# A nanobody against a CheY-like protein, edit by edit

Our target is a CheY-like chemotaxis protein from Leeuwenhoekiella, and the sequence we use may be one domain of it. The site is a face where a short strand runs between two helices, mixing hydrophobic side chains with charged ones.

Here is the target: MPETPTTLSVLAVDDNKLNLILLSQLLKLLGLSSDLAYSGAEAIEKAKFNDYQVIFMDIHMPEIDGFMATQEIRKYNQDVLIFALSADTTKPAIQKGLKSGMNAYLSKPITKDRLVAVLKEYLGDAIISLSA

And here is our starting nanobody, 123 residues long: QVQLQESGGGLVQAGGSLRLSCTTSGLTSGLIIVSWFRQAPGEEREFVGAIYVFEGITDYADSVKGRFTISRDNAKNTFYLQMNSLKTEDTAVYYCAATKEATDFLPEDYDYWGQGTQVTVSS

In silico complex, binder last:
Amino acid sequence: MPETPTTLSVLAVDDNKLNLILLSQLLKLLGLSSDLAYSGAEAIEKAKFNDYQVIFMDIHMPEIDGFMATQEIRKYNQDVLIFALSADTTKPAIQKGLKSGMNAYLSKPITKDRLVAVLKEYLGDAIISLSA
Amino acid sequence: QVQLQESGGGLVQAGGSLRLSCTTSGLTSGLIIVSWFRQAPGEEREFVGAIYVFEGITDYADSVKGRFTISRDNAKNTFYLQMNSLKTEDTAVYYCAATKEATDFLPEDYDYWGQGTQVTVSS
């Protein structure tokens, strides 16, 4: 079967192109594709004009970080799933991400297993297909 | 709708241990926090501890730190409260609660509640 995820709209946000390439490759292994944003400002703009179901949001970006971008998006979209990406796994950082409106907090480097886990937790098993 | 059911309450002597279970069912996707509260007669509900469902990190009230542990069964929608070194002051009805939004652990911020299970610690 071809890719299953043409019904899932995903935005991947990171100011580091290599992180986006990694995440895009992992998403492709799960039959998913994504739009890309290279800054918090671009993320806010794309999320305002597109109906994404999932946003992977890097935290540490210059000028507008992932916390600020999430807070801006939440002003007009309470339903989109926003998953943080950060190397900072301290409890205060995780709590801050969730309080800014994120649904989950993922550590960097992102792994396939963690990506599968978060998608299953929030979207269920049917959204993730590695076969067909 | 999310349904919560506590079990495992009972009578235990001071210094003993007890494990409570909270089984979740229904539309459970998107739960961010599962917490335990307790209520002694004539008192308000008191925060005991919380687990961040996906991240697995925990927070505890000062009165129970080091004695109580919250965990999740990865294969099932069950959350546990392991209570060790129990004191008579731990006697209460214990409730599990859940929310799909981050909170400062205030009872009014939780959307889903169990019916409660009685824990009685005798001297």

Every structure and outcome here comes from computation, with nothing measured at the bench. Residues are numbered sequentially along each chain, not by an antibody scheme.

At the start, the binder's CDR2 loop lies across the site. Its Tyr52 meets the target helix running from Lys91 to Lys99, while its Phe54 reaches between the strand and the other helix, which carries target Val118 and Glu121. A script chooses the edits, and each design is built from and compared with the current lead, the best design so far.

## CDR2 across the strand and helices

We begin with Y52I, F54L and D104E together, and predicted affinity is much lower. In the current lead, binder Tyr52 hydrogen-bonds to target Gln95 and rests against Leu98. Binder Phe54 sits among target Ala104, Leu106, Arg114, Ala117, Val118 and Glu121, and binder Asp104, in CDR3, forms a salt bridge with target Lys99. The edited nanobody cannot be placed reliably, so we have no new contacts to read. Trading aromatic rings for smaller side chains plausibly leaves gaps, but we cannot separate the edits.

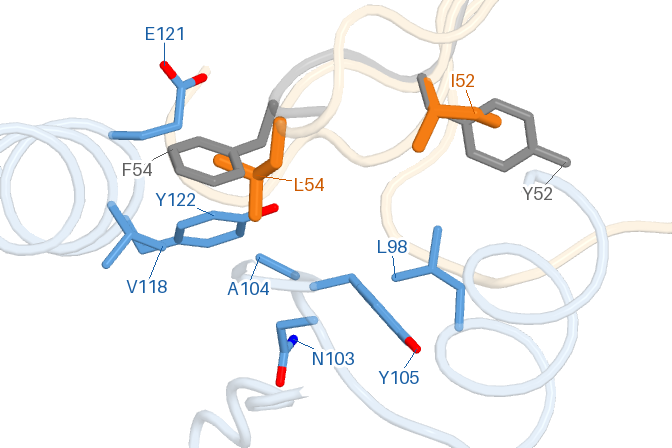
F54L and Y52I are laid onto the earlier pose near target Leu98, Tyr105 and Val118, with old side chains gray, new ones orange and target residues blue. Here and below, any dashes link polar atoms that lie close in one sampled model; the text goes by what most predictions agree on, which may be fewer bonds.

Next comes D59Q alone, which gives a far lower predicted affinity. Binder Asp59 forms a salt bridge with target Lys91, and with glutamine there, no dependable complex emerges. Glutamine can hydrogen-bond but is neutral and longer, so a reasonable inference is that this lysine favors a well-placed negative charge.

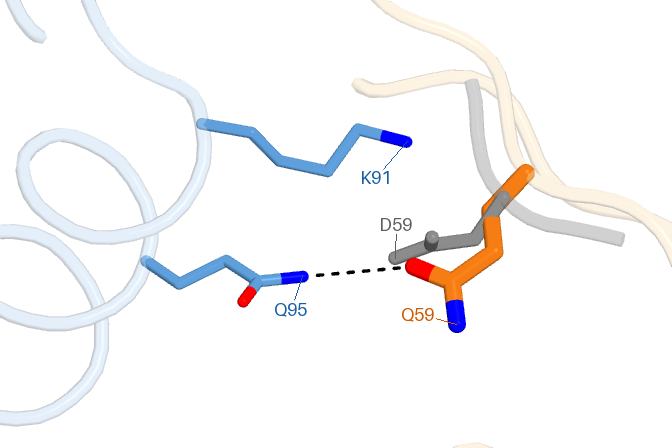
D59Q is shown beside target Lys91 and Gln95.

With E55G and T58I, predicted affinity is sharply lower. Binder Glu55 lies against target Ile94 and Tyr105 and hydrogen-bonds to that tyrosine's backbone. Binder Thr58 uses its own backbone to bond with target Lys91. The new arrangement is uncertain. Glycine removes the side chain that reaches the strand and may loosen the loop, though the isoleucine could also contribute.

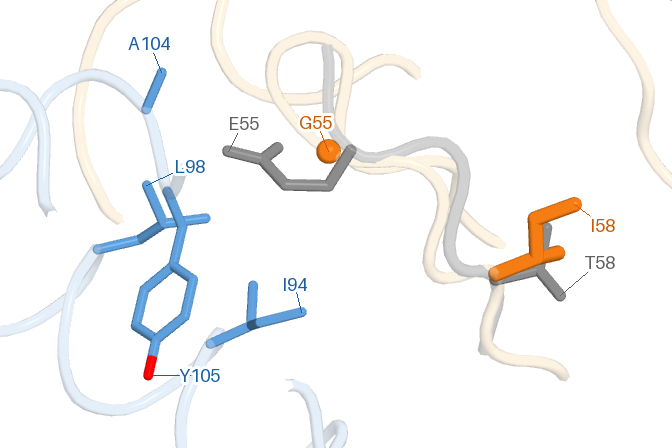
E55G and T58I are overlaid on the earlier pose, with target Ile94, Leu98 and Tyr105.

## CDR1 at the rim, and its neighboring loops

Still working from the starting design, we take S29Y with I57M. Predicted affinity is higher, and both edits go into the current lead. Binder Ser29 only grazes target Glu121 and Tyr122, whereas the larger tyrosine settles against Tyr122 and Gly124. Binder Met57 meets target Lys91 and Ile94, just as isoleucine does. The gain could come from covering more of the rim, from methionine's flexible fit, or from both.

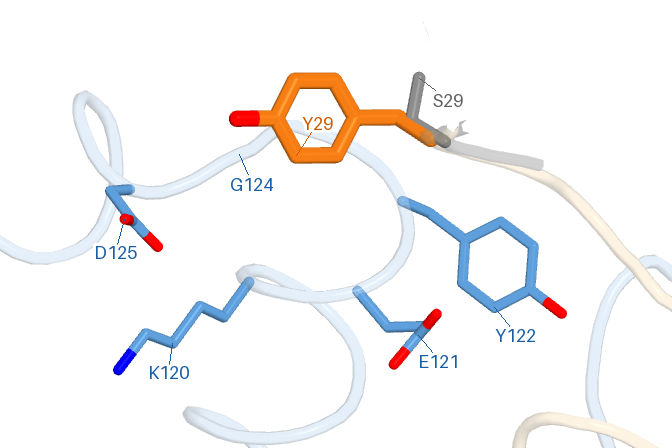
S29Y appears with target Glu121, Tyr122 and Gly124.

The combination of L27M, Y29N and V53R leaves predicted affinity much lower. In the current lead, binder Leu27 has no lasting contact with the target, Tyr29 covers the rim, and Val53 just brushes target Glu121. We might expect an arginine to pair with that glutamate, but the design has no trustworthy placement. Crowding next to binder Phe54 is one possible cause.

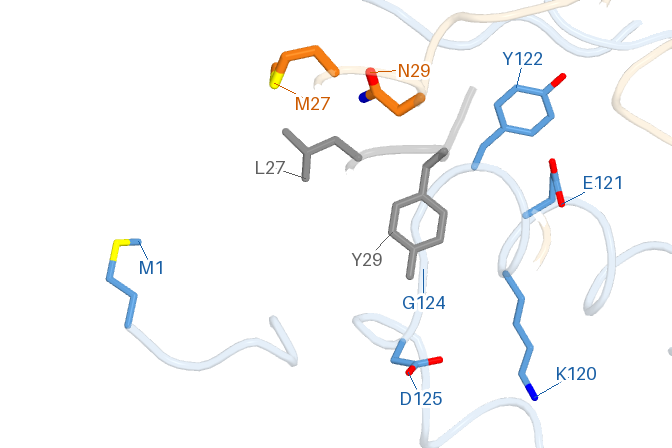
Y29N and L27M are drawn with target Met1, Tyr122 and Gly124.

Now take Y29F by itself. Predicted affinity is essentially unchanged, and the current lead keeps its tyrosine. Phenylalanine holds on to target Gly124 but gives up the contact with Tyr122. This suggests that neither the hydroxyl nor that contact contributes much here.

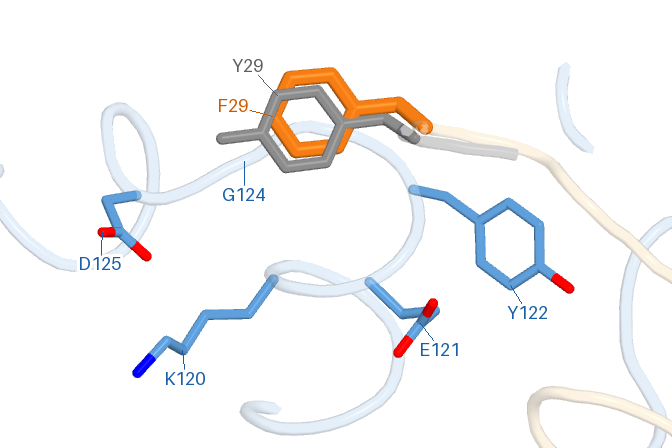
Y29F is shown near target Tyr122 and Gly124.

For L31Q, F54H and T58S, the prediction is a far lower affinity. Binder Leu31 only skims target Tyr122, and serine could in principle keep the backbone bond that binder Thr58 makes. Suspicion therefore falls on binder position 54, where histidine is smaller and more polar than the phenylalanine nestled against target Leu106 and Val118. With combined edits and no reliable structure, that remains a guess.

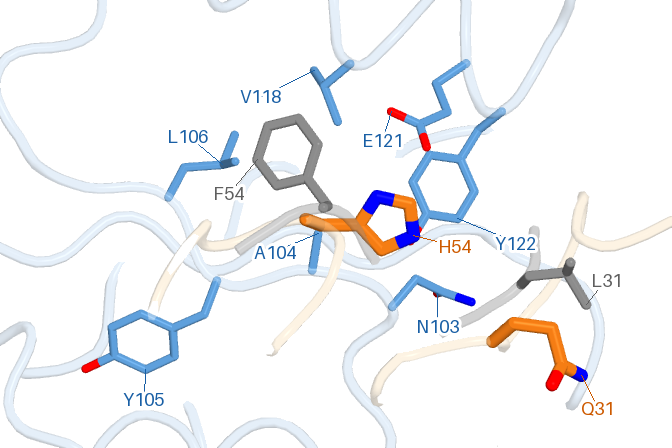
F54H and L31Q appear with target Leu106, Val118 and Tyr122.

Y29F returns alongside I32R and E55L, and predicted affinity is markedly lower. Since Y29F alone is neutral, the other edits are the likelier causes, though the complex is too uncertain to inspect. Arginine puts a long, charged side chain where binder Ile32 leans on target Asn103. Leucine at binder position 55 could offer hydrophobic contact, but its side chain cannot hydrogen-bond to the strand.

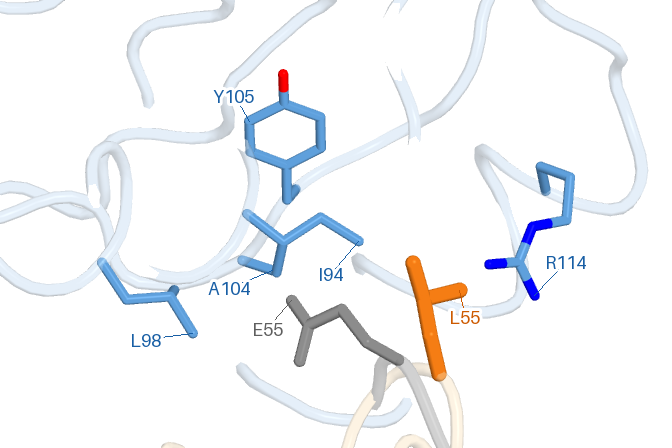
E55L is laid onto the earlier pose near target Ile94, Tyr105 and Arg114.

A design carrying Y29A, E55G and A102T comes out much lower in predicted affinity. It removes the binder's ring at the rim and its glutamate at the strand, and adds a branched side chain where binder Ala102 meets target Leu98 and Lys99. No clear binding mode results. Both designs with E55G fare badly, which hints that the glutamate matters, although neither isolates it.

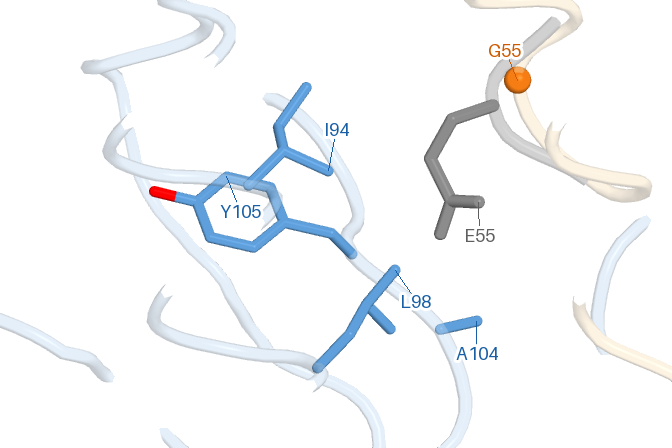
E55G is superimposed on the earlier pose beside target Ile94, Ala104 and Tyr105.

When I32K, M57I and T103S are made together, predicted affinity is lower. Binder Lys32 keeps the contact with target Asn103 and adds a hydrogen bond to the backbone of target Met102. Binder Ile57 still meets target Lys91 and Ile94, while binder position 103 loses its faint touch on target Lys99. Elsewhere, binder Tyr52 gains close contact with target Gln95, and binder Tyr29 parts from target Tyr122. So an extra hydrogen bond does not guarantee a gain, perhaps because drawing lysine out of water has a cost.

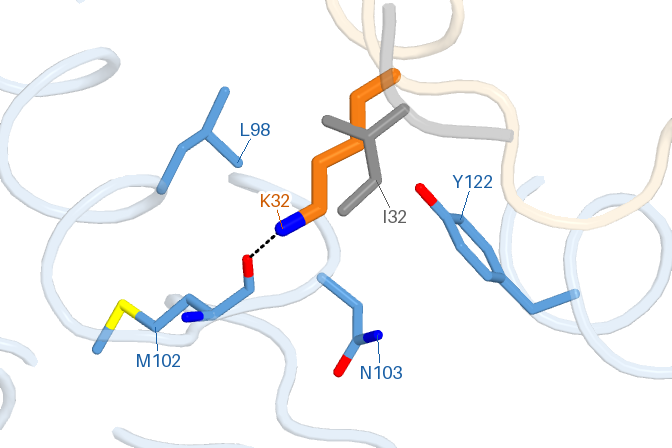
I32K is drawn with target Met102, Asn103 and Tyr122.

## Along the helix from Lys91 to Lys99

Y52I now appears on its own, and predicted affinity is far lower. In the current lead, binder Tyr52 hydrogen-bonds to target Gln95 and lies against Leu98. With isoleucine, the nanobody finds no convincing position. Hydrophobic character alone seems insufficient, since isoleucine lacks tyrosine's reach, flat ring and hydroxyl.

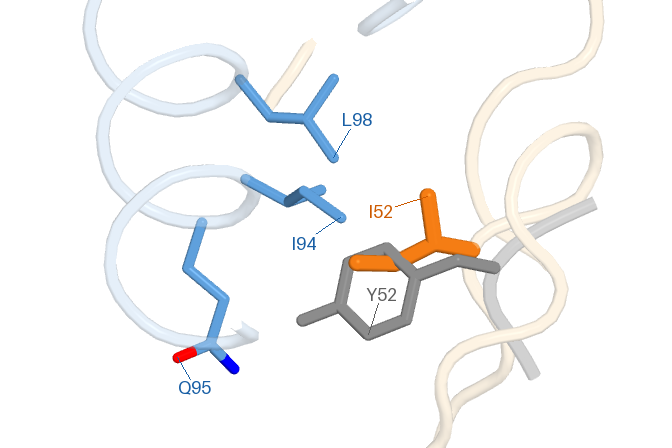
Y52I is shown with target Ile94, Gln95 and Leu98.

In CDR3, A102Y gives a higher predicted affinity and joins the current lead. Alanine touches target Leu98 and Lys99, and tyrosine keeps both while extending to Gln95. Binder Tyr52 also gains close contact with target Gln95, as does binder Asp59 with target Lys91. The broad ring probably covers exposed helix surface that a methyl group cannot reach.

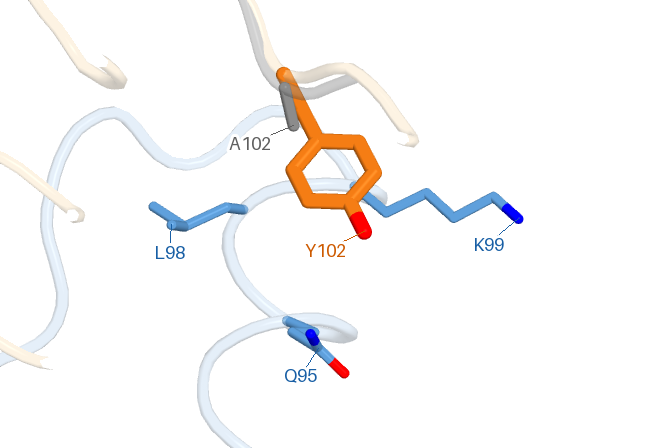
A102Y appears beside target Gln95, Leu98 and Lys99.

Back in CDR2, M57T makes predicted affinity much lower. Binder Met57 rests on target Lys91 and Ile94, whereas the threonine design has no well-defined placement. Both isoleucine and methionine can make these contacts, so threonine is probably too short and polar to cover the target's isoleucine and the hydrocarbon stem of its lysine.

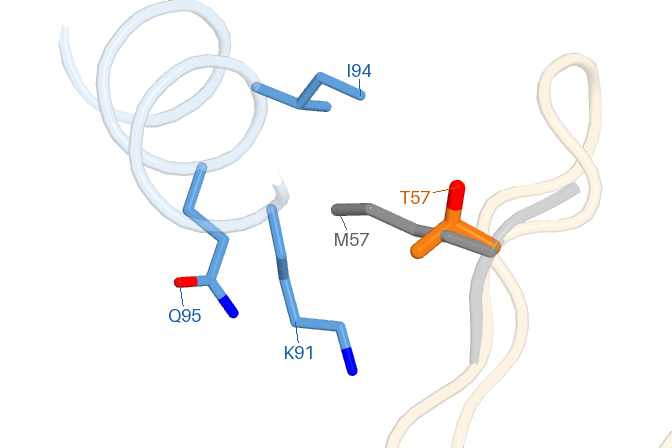
M57T is laid onto the earlier pose near target Lys91, Ile94 and Gln95.

## From target Tyr122 across to Gln95

With Y29H, L31F and E101T, predicted affinity is higher, and all three edits are carried forward. Binder His29 gives up the tyrosine's steady contacts with target Tyr122 and Gly124. Binder Phe31 only brushes target Tyr122, as leucine does, and binder position 101 has no consistent partner before or after. The salt bridge from binder Asp104 to target Lys99 also goes, and binder Asp59 fits less snugly against target Lys91 while keeping its salt bridge. The contacts do not explain this gain.

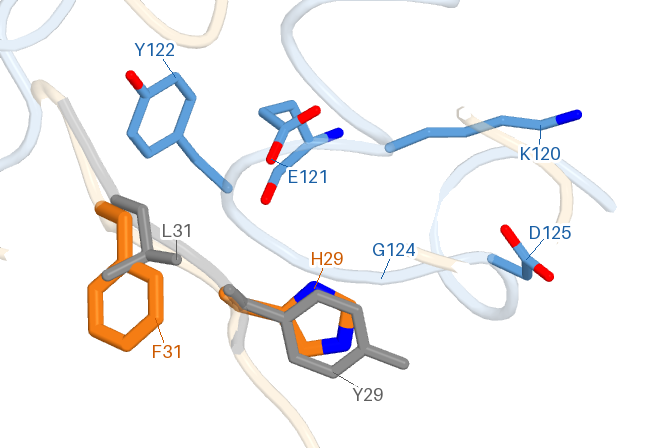
Y29H and L31F are drawn with target Glu121, Tyr122 and Gly124.

I32P, Y52R and E55D together yield a far lower predicted affinity. The modelled complex is unreliable, but each edit has a plausible cost. Proline constrains the backbone where binder Ile32 now contacts target Asn103 and Tyr122. Arginine replaces the ring lying on target Gln95 and Leu98, and aspartate may be too short to reach the backbone of target Tyr105.

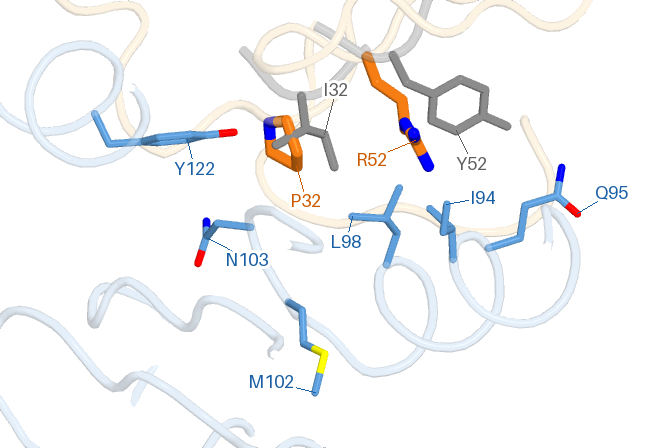
Y52R and I32P appear with target Gln95, Leu98, Asn103 and Tyr122.

For I32W alone, predicted affinity is lower. Isoleucine fits against target Asn103 and Tyr122, whereas tryptophan makes no sustained contact. Binder His29 now meets target Tyr122 and Leu123, and binder Gly30 forms a backbone-to-backbone hydrogen bond with target Glu121. However, binder Tyr52 and Glu55 lose their close fit with target Gln95 and Ile94, respectively, and the framework's Arg72 loses its salt bridge to target Glu121. The bulky ring seems to shift the nanobody toward the rim at the expense of more useful contacts.

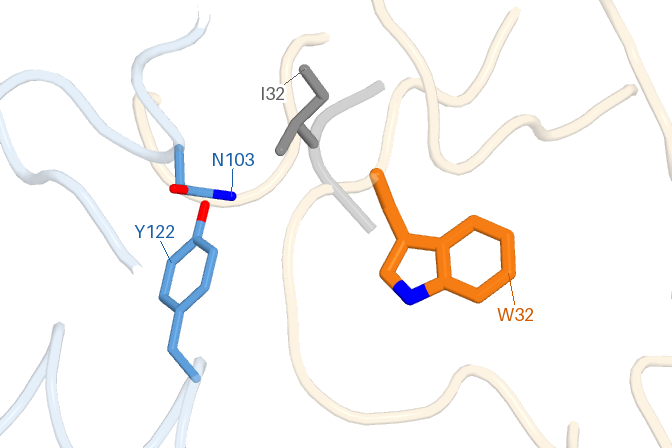
I32W is shown beside target Asn103 and Tyr122.

Y52N sends predicted affinity much lower. Asparagine only grazes target Ile94 and Leu98, losing tyrosine's hydrogen bond to Gln95 and its snug fit on the helix. Taken with Y52I, this suggests that a smaller side chain, whether polar or hydrophobic, cannot do the ring's job.

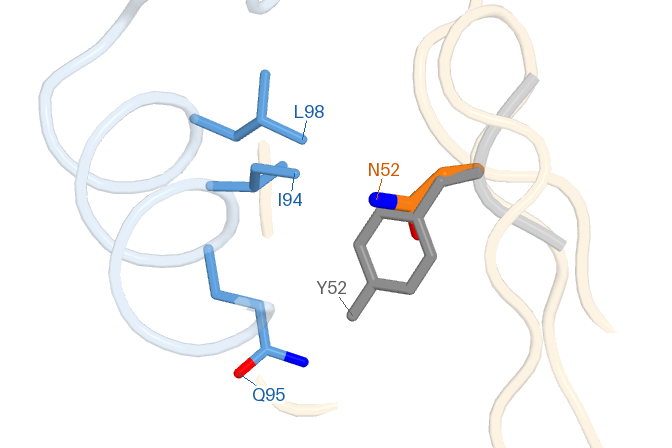
Y52N is drawn with target Ile94, Gln95 and Leu98.

## The whole interface

The best design overall carries S29H, L31F, I57M, E101T and A102Y relative to the start. Its predicted affinity is much higher than the starting nanobody's, and its interface is modelled with confidence.

Here is its sequence: QVQLQESGGGLVQAGGSLRLSCTTSGLTHGFIIVSWFRQAPGEEREFVGAIYVFEGMTDYADSVKGRFTISRDNAKNTFYLQMNSLKTEDTAVYYCAATKTYTDFLPEDYDYWGQGTQVTVSS

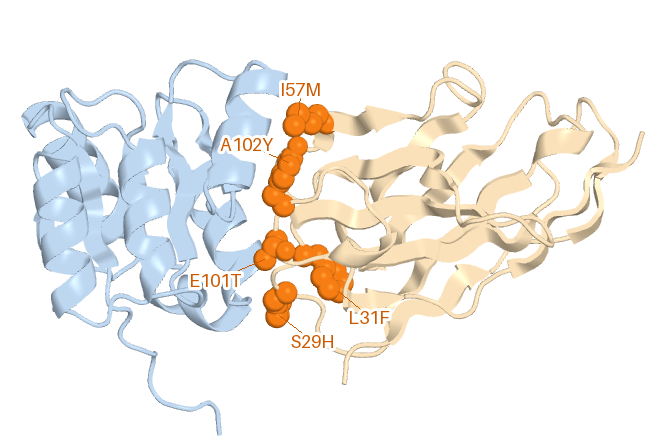
The final complex is shown with the target pale blue, the binder pale orange and the side chains that differ from the start as orange spheres.

So what does this target want? Along its Lys91 to Lys99 helix, single edits give our clearest evidence. The predictions favor a binder with tyrosine at 52, a sizeable hydrophobic side chain such as methionine at 57, a negative charge at 59, and a broad ring such as tyrosine at 102.

Over the strand and the other helix, they favor keeping the binder's Phe54 in its largely hydrophobic seat and Glu55 within reach of the target backbone, though these positions change only alongside others. The binder's Thr58 backbone bond and Arg72 salt bridge also persist. Binder position 32 appears to suit a medium hydrophobic side chain like isoleucine, while position 29 accepts several different rings.

The predictions argue against shrinking binder Tyr52, neutralizing Asp59, putting a short polar residue at 57 or crowding position 32, even when that buys new contacts at the rim.